Side-chain changes in a minibinder against an Actinomycetota transcriptional repressor

The target was a transcriptional repressor from Actinomycetota.

Target sequence: MSRSNPRVLNTLERAGGFASAQEIYRLMQREGESIGLTTVYRSLQSLASEKIVDILRRDDGEAIFRLCGGAHHHHLVCKGCGDTVEIEGGEVEKWAKVIAEEYGFRDVGHTAEIFGLCEKC

Starting binder sequence: ASSEEAELEAKFQVLLDMYTEILARKVRTGSDSEESEIYKIILDRLLEMLEALEQEIDERRAE

The two are predicted to dock like this:
């Protein structure tokens, strides 16, 4: 891990744990850090490889980096109004692990969304 | 900015777009796959190219 990784990680944490590489870069420059944009990307690549951060894509194609809390997140989504609740998926995670082992898969991940109608709908 | 600087910045953005797409794909495929190792090789090369372009842009801005 390069010496830039802790500084980039700390900046992402201060940004709320969810930021683009360019936002991280701008924040570091405002704080007087002498760091190049490609160094920020290199650090984020290393952090993602270590599964310390997740990578998401925004609709405009920009990569967004999110701190991984070590837990998988699942969503409960209202089909009527779109309200979304983040939930823990303990039983779904157990089932996913069993299925992965049954088929000999390693290093597995998953996402899960549950659709229904909220109380207001 | 000069025409040459603008051209370098455009190349940088194209390669950066490619880099971010490949990075997202690597993370989704997992760390132990043959596909993931190929993505790592590609990402390392793209980052080297991006670093070289960044340095060239910085040098032209300092002139």
């Amino acid at each position: 891990m390069s010496r830039s990784n802790p500084r980039v990680l700390n900046t992402l944490e201060r940004a709320g744990g969810f930021a683009s590489a360019q936002e991280i870069y701008r924040l570091m420059q405002r704080e007087g850090e002498s760091i190049g944009l490609t160094t920020v990307y290199r650090s984020l690549q290393s952090l993602a490889s270590e599964k310390i951060v997740d990578i998401l894509r925004r609709d405009d194609g920009e990569a967004i980096f999110r701190l991984c809390g070590g837990a998988h997140h699942h969503h409960l989504v209202c089909k009527g109004c779109g309200d979304t609740v983040e939930i823990e998926g303990g039983e779904v995670e157990k089932w996913a692990k069993v299925i992965a082992e049954e088929y000999g898969f390693r290093d597995v991940g998953h996402t899960a969304e549950i659709f229904g109608l909220c109380e207001k709908c | 900015a000069s025409s040459e600087e603008a051209e370098l910045e455009a190349k940088f953005q194209v390669l950066l777009d490619m880099y971010t797409e490949i990075l997202a794909r690597k993370v989704r495929t997992g760390s132990d796959s043959e596909e993931s190792e190929i993505y790592k090789i590609i990402l390392d090369r793209l980052l080297e190219m991006l670093e070289a372009l960044e340095q060239e842009i910085d040098e032209r801005r300092a002139e």

Nothing was measured experimentally; all structures and binding effects were computational predictions.

1. L50M with E51D seemed to leave predicted affinity higher than in the starting design. In the binder's second helix, M50 rested against target T38, which leucine had only grazed, while the shorter D51 gave up a salt bridge to target R42 and most contact with T38. Methionine's reach may have outweighed these losses, though the edits were not separated. This variant became the template for further edits.

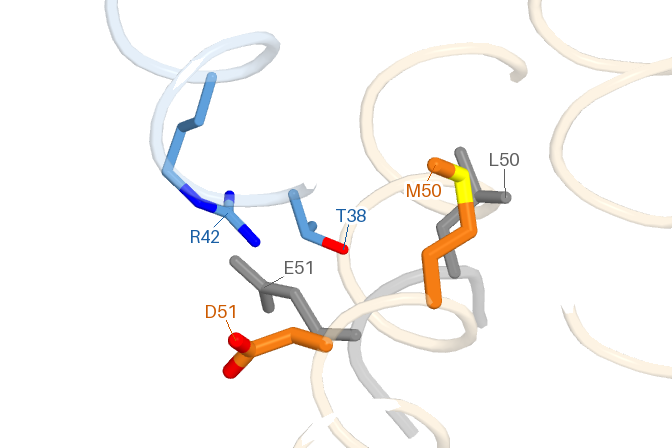
E51D and L50M beside target T38 and R42, with old side chains gray, new ones orange and target residues blue. Throughout, dashed lines are the polar contacts of just the one model drawn; a bond that most other predictions lack is treated as absent in the text.

2. The F12N, L23I variant was expected to bind far less tightly than the template, and was dropped. In the binder's first helix, F12 had touched target L37, and L23 target I55. The variant could not be placed reliably, so a polar residue at 12 and altered branching at 23 both remained possible causes.

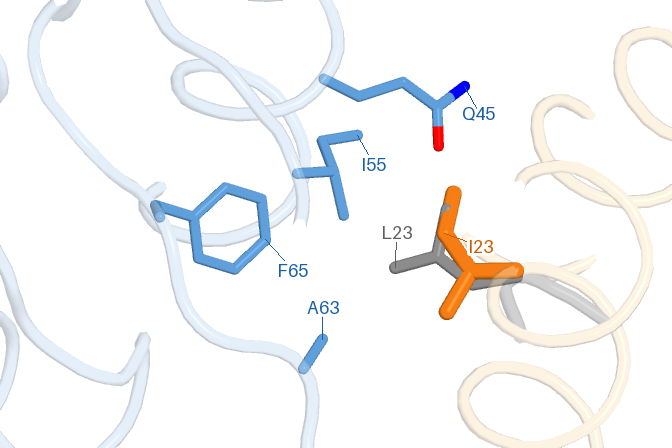
L23I, laid onto the earlier pose, near target Q45, I55, A63 and F65.

3. When L16I and E48D were introduced into the template, predicted binding improved. Binder I16 lay against target Y41 as leucine had, while D48 formed a salt bridge with target R42, which glutamate had scarcely met. Binder L47 and M50 also gained contact with Y41. The new charge pair and fuller cover of the ring plausibly both helped, and both edits were kept.

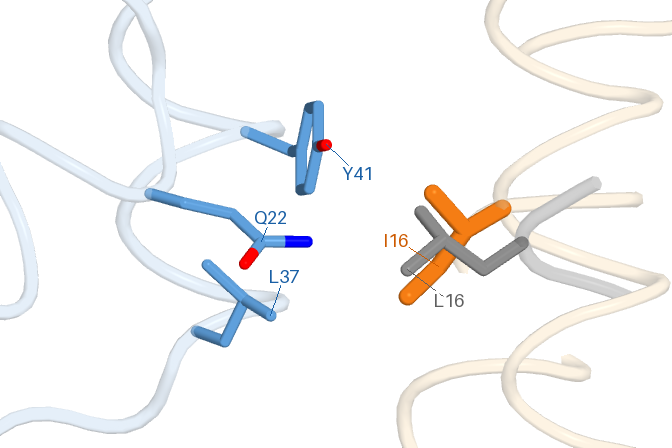
L16I near target Q22, L37 and Y41.

4. With T20E and G30E in place, computed binding rose, and both entered the template. Binder T20 had touched target A63; the longer E20 lay against target Y41 and hydrogen-bonded to it and to the A63 backbone. Binder loop position 30 made no lasting contact with either side chain, so E20 was the likelier contributor, although it was not tested alone.

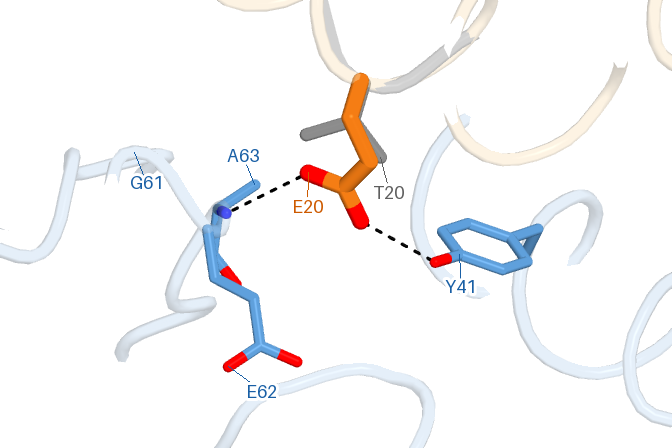
T20E, with the old binder laid onto the new pose, near target Y41, G61, E62 and A63.

5. Given L23N and D44T, the binder was predicted to bind much worse, and the template was retained. Binder L23 had nestled against target I55, A63 and F65, a nonpolar patch that the polar asparagine only skimmed. In the second helix, T44 lost the hydrogen bond from D44 to target Q45. Either loss could have been costly.

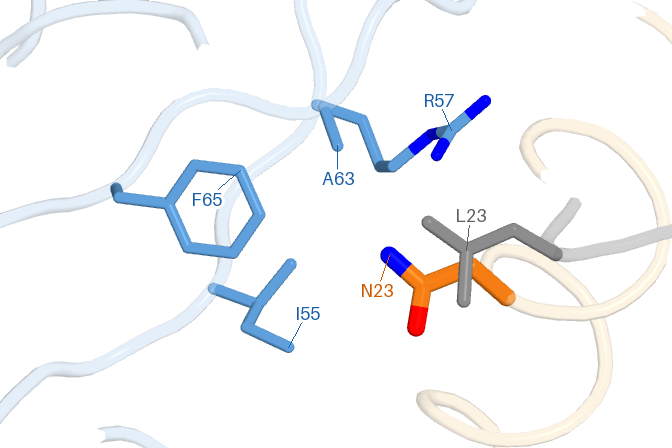
L23N near target I55, R57, A63 and F65.

6. The binder with Y19H and A24I was expected to bind more avidly than the template, and replaced it. Binder H19 preserved tyrosine's contact with target Y41 and hydrogen bond to Q45. Binder I24 reached target I55 and R57, where alanine had only brushed R57, and binder E21 gained a salt bridge to R57. Better filling along this target strand may have offset two lost backbone hydrogen bonds.

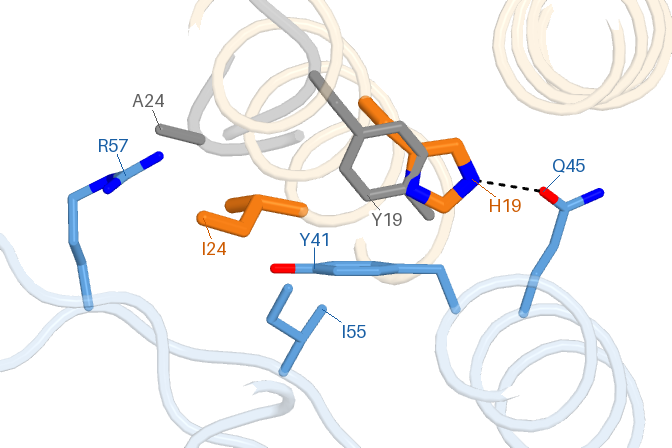
Y19H and A24I near target Y41, Q45, I55 and R57.

7. I16W with D44G appeared to leave predicted affinity far lower, and neither was adopted. Binder W16 kept isoleucine's contact with target Y41, added a hydrogen bond to it and reached target Q22. However, G44 lost the bond to target Q45, and binder M50 its backbone bond to target T38. Glycine may also have weakened the second helix; the harm from tryptophan, if any, was unclear.

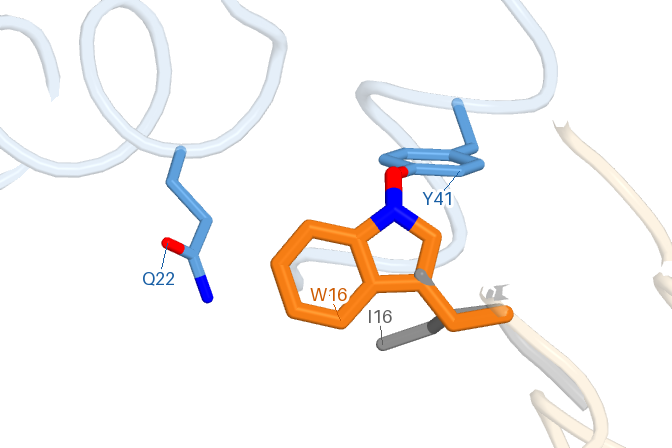
I16W, with the old binder laid onto the new pose, beside target Q22 and Y41.

8. The E20R, M50A variant was predicted to bind less tightly, and was set aside. Binder R20 exchanged glutamate's contacts with target Y41 for a backbone bond to target G61, bringing its positive charge near target R57. Binder A50 lost methionine's contact with Y41 and most of that with T38. Repulsion and lost packing probably outweighed the few contacts gained elsewhere.

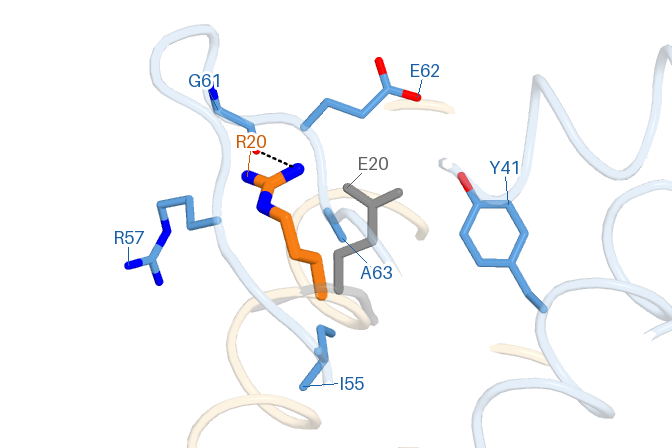
E20R near target Y41, R57, G61 and A63.

9. When I16F and E20P were introduced, modelled binding declined, so the template stood. Binder F16 added target L37 to the existing Y41 contact. Binder P20 still touched Y41 but lost glutamate's hydrogen bond and its contact with target A63. Proline, which lacks a backbone NH, may also have strained the first helix.

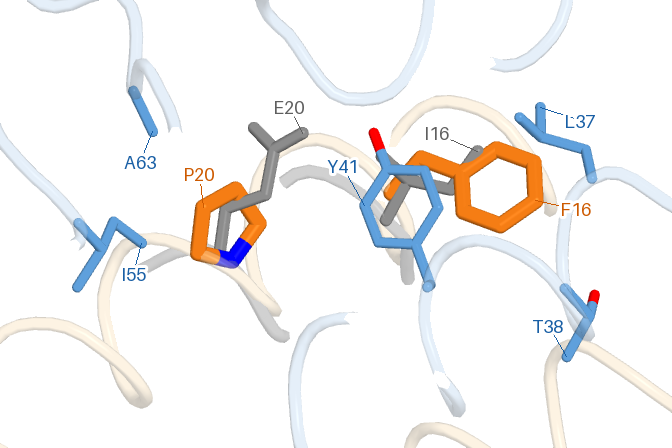
E20P and I16F, with the old binder laid onto the new pose, near target L37, Y41 and A63.

10. With I16L and L47W in place, predicted binding fell sharply, and the variant was discarded. It yielded no dependable model of the complex. Leucine at binder position 16 had been accommodated in the starting design, so suspicion fell on tryptophan, perhaps too bulky for the site that binder L47 occupied against target Y41 and R42.

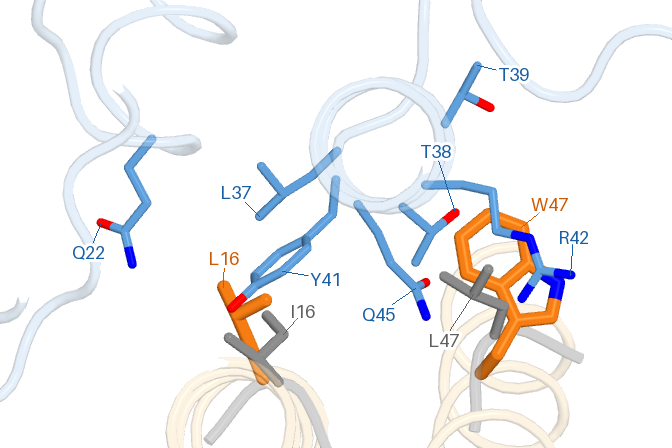
L47W and I16L near target L37, T38, Y41 and R42.

11. Given L47W and E54A, the binder was expected to bind far worse; neither edit was retained. Its position on the target was again uncertain, adding to the suspicion of W47. Yet alanine also removed the binder E54 carboxylate, which had hydrogen-bonded to target T38 and the backbone of L37 and T38. An acid suits such a helix start, where backbone NH groups are exposed.

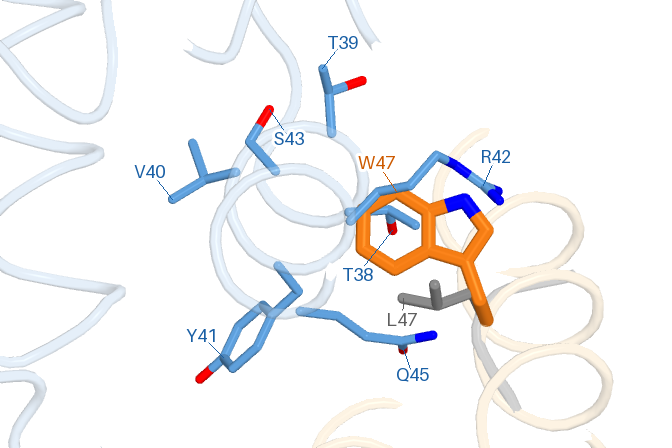
L47W, laid onto the earlier pose, near target T38, Y41, R42 and Q45.

12. The binder with E20P and L47Y was predicted to bind much less avidly, and was not pursued. Binder Y47 touched more of the target than leucine had, adding T38 and Q45, but binder H19 and D44 lost their hydrogen bonds to Q45, and P20 lost glutamate's hold on target Y41. The larger ring may have displaced its neighbours, although proline confounded that reading.

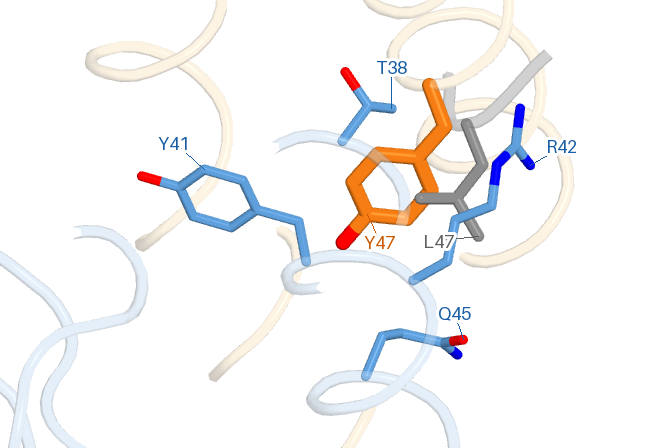
L47Y near target T38, Y41, R42 and Q45.

13. E20R with L43V seemed to leave computed affinity far lower, and the template was unchanged. Binder R20 again traded target Y41 for the G61 backbone, and binder R28 lost its bond to the backbone of target I55. Binder V43 touched target Q45 as leucine had. The contacts did not explain why the decline exceeded that of variant 8.

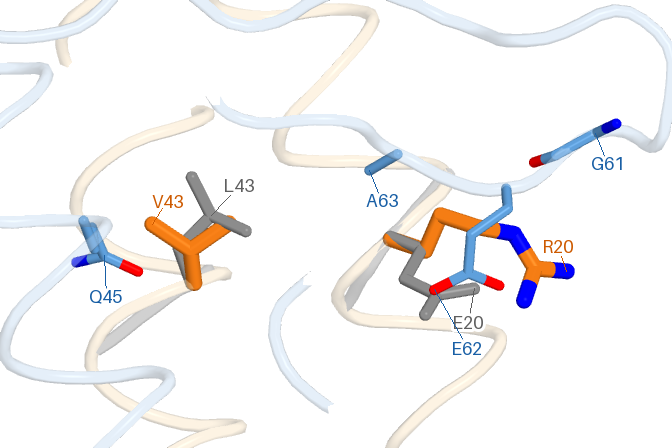
E20R and L43V, with the old binder laid onto the new pose, near target Q45, G61, E62 and A63.

14. The I24A, V27N variant was expected to bind far less tightly, and was rejected. No trustworthy arrangement emerged. Binder I24 and V27 had both covered target I55, so shrinking one and making the other polar probably deprived it of nonpolar partners. Earlier templates had tolerated A24, pointing to N27 or the combination.

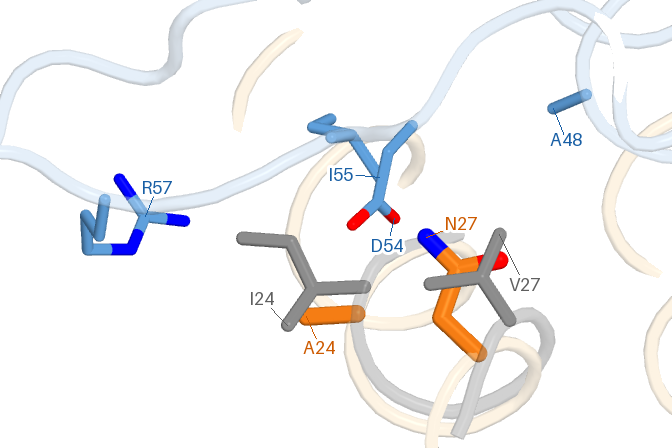
V27N and I24A, laid onto the earlier pose, near target A48, D54, I55 and R57.

15. When H19R and E37R were introduced, predicted binding declined steeply, and both were abandoned. Binder R19 retained histidine's partners, target Y41 and Q45, and added a bond to the Y41 backbone; binder position 37 stayed out of steady contact. Binder L23 lost target Q45, and R28 its bond to target I55. These changes scarcely explained the decline, though added positive charge may have suited this arginine-bearing surface poorly.

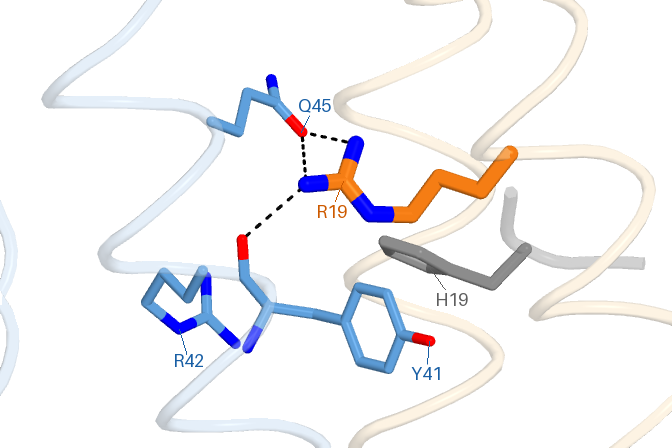
H19R near target Y41, R42 and Q45.

16. With E20Y and L23F in place, modelled binding fell greatly, and the template was kept. The complex could not be predicted with confidence. Two aromatic rings on successive turns of the first helix may have crowded the space that binder E20 and L23 had occupied against target Y41, I55 and F65.

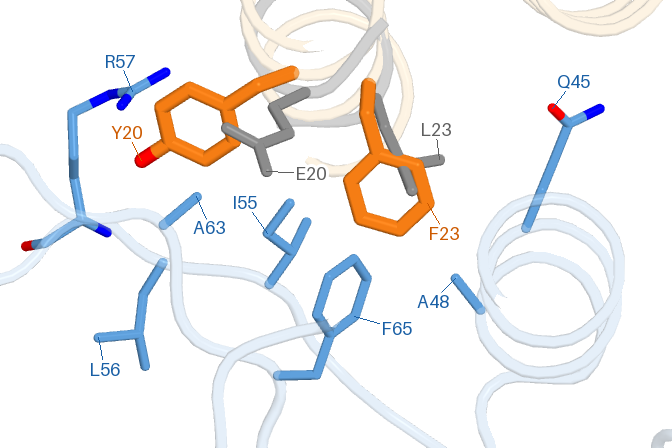
L23F and E20Y, laid onto the earlier pose, near target I55, R57, A63 and F65.

The best design overall was variant 6, carrying L16I, Y19H, T20E, A24I, G30E, E48D, L50M and E51D. Its interface was modelled confidently, and it was predicted to bind far better than the starting design.

Final binder sequence: ASSEEAELEAKFQVLIDMHEEILIRKVRTESDSEESEIYKIILDRLLDMMDALEQEIDERRAE

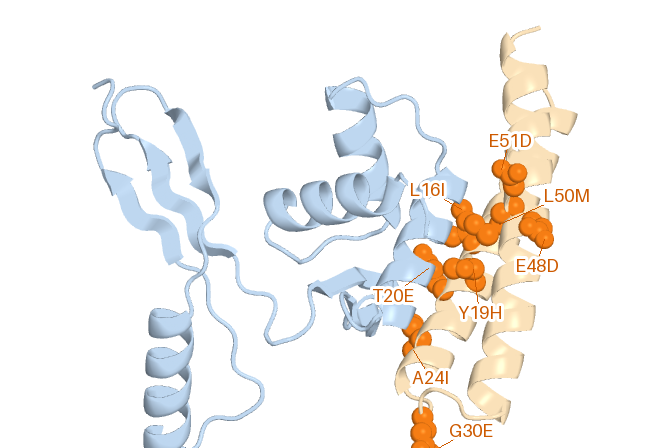
The final complex, with the target pale blue, the binder pale orange and side chains that differ from the start as orange spheres.

The predictions favored medium-sized nonpolar side chains over two areas of the target: binder I16, L47 and M50 around Y41, and binder L23, I24 and V27 around I55, with binder F12 covering target L37. They favored acids at the surrounding polar sites: binder E20 at target Y41, E21 at R57, D44 at Q45, D48 at R42, and E54 at the L37 and T38 backbone. Binder H19 linked target Y41 and Q45, while binder R28 paired with target D54.

Because edits came in pairs, the warnings were inferences. The predictions disfavored variants with aromatic bulk at binder positions 16, 20, 23 or 47, asparagine at 12, 23 or 27, arginine at 19 or 20, proline at 20, or loss of the acid at 44 or 54. Overall, they favored closely fitting side chains that preserved the hydrogen bonds to target T38, Y41 and Q45.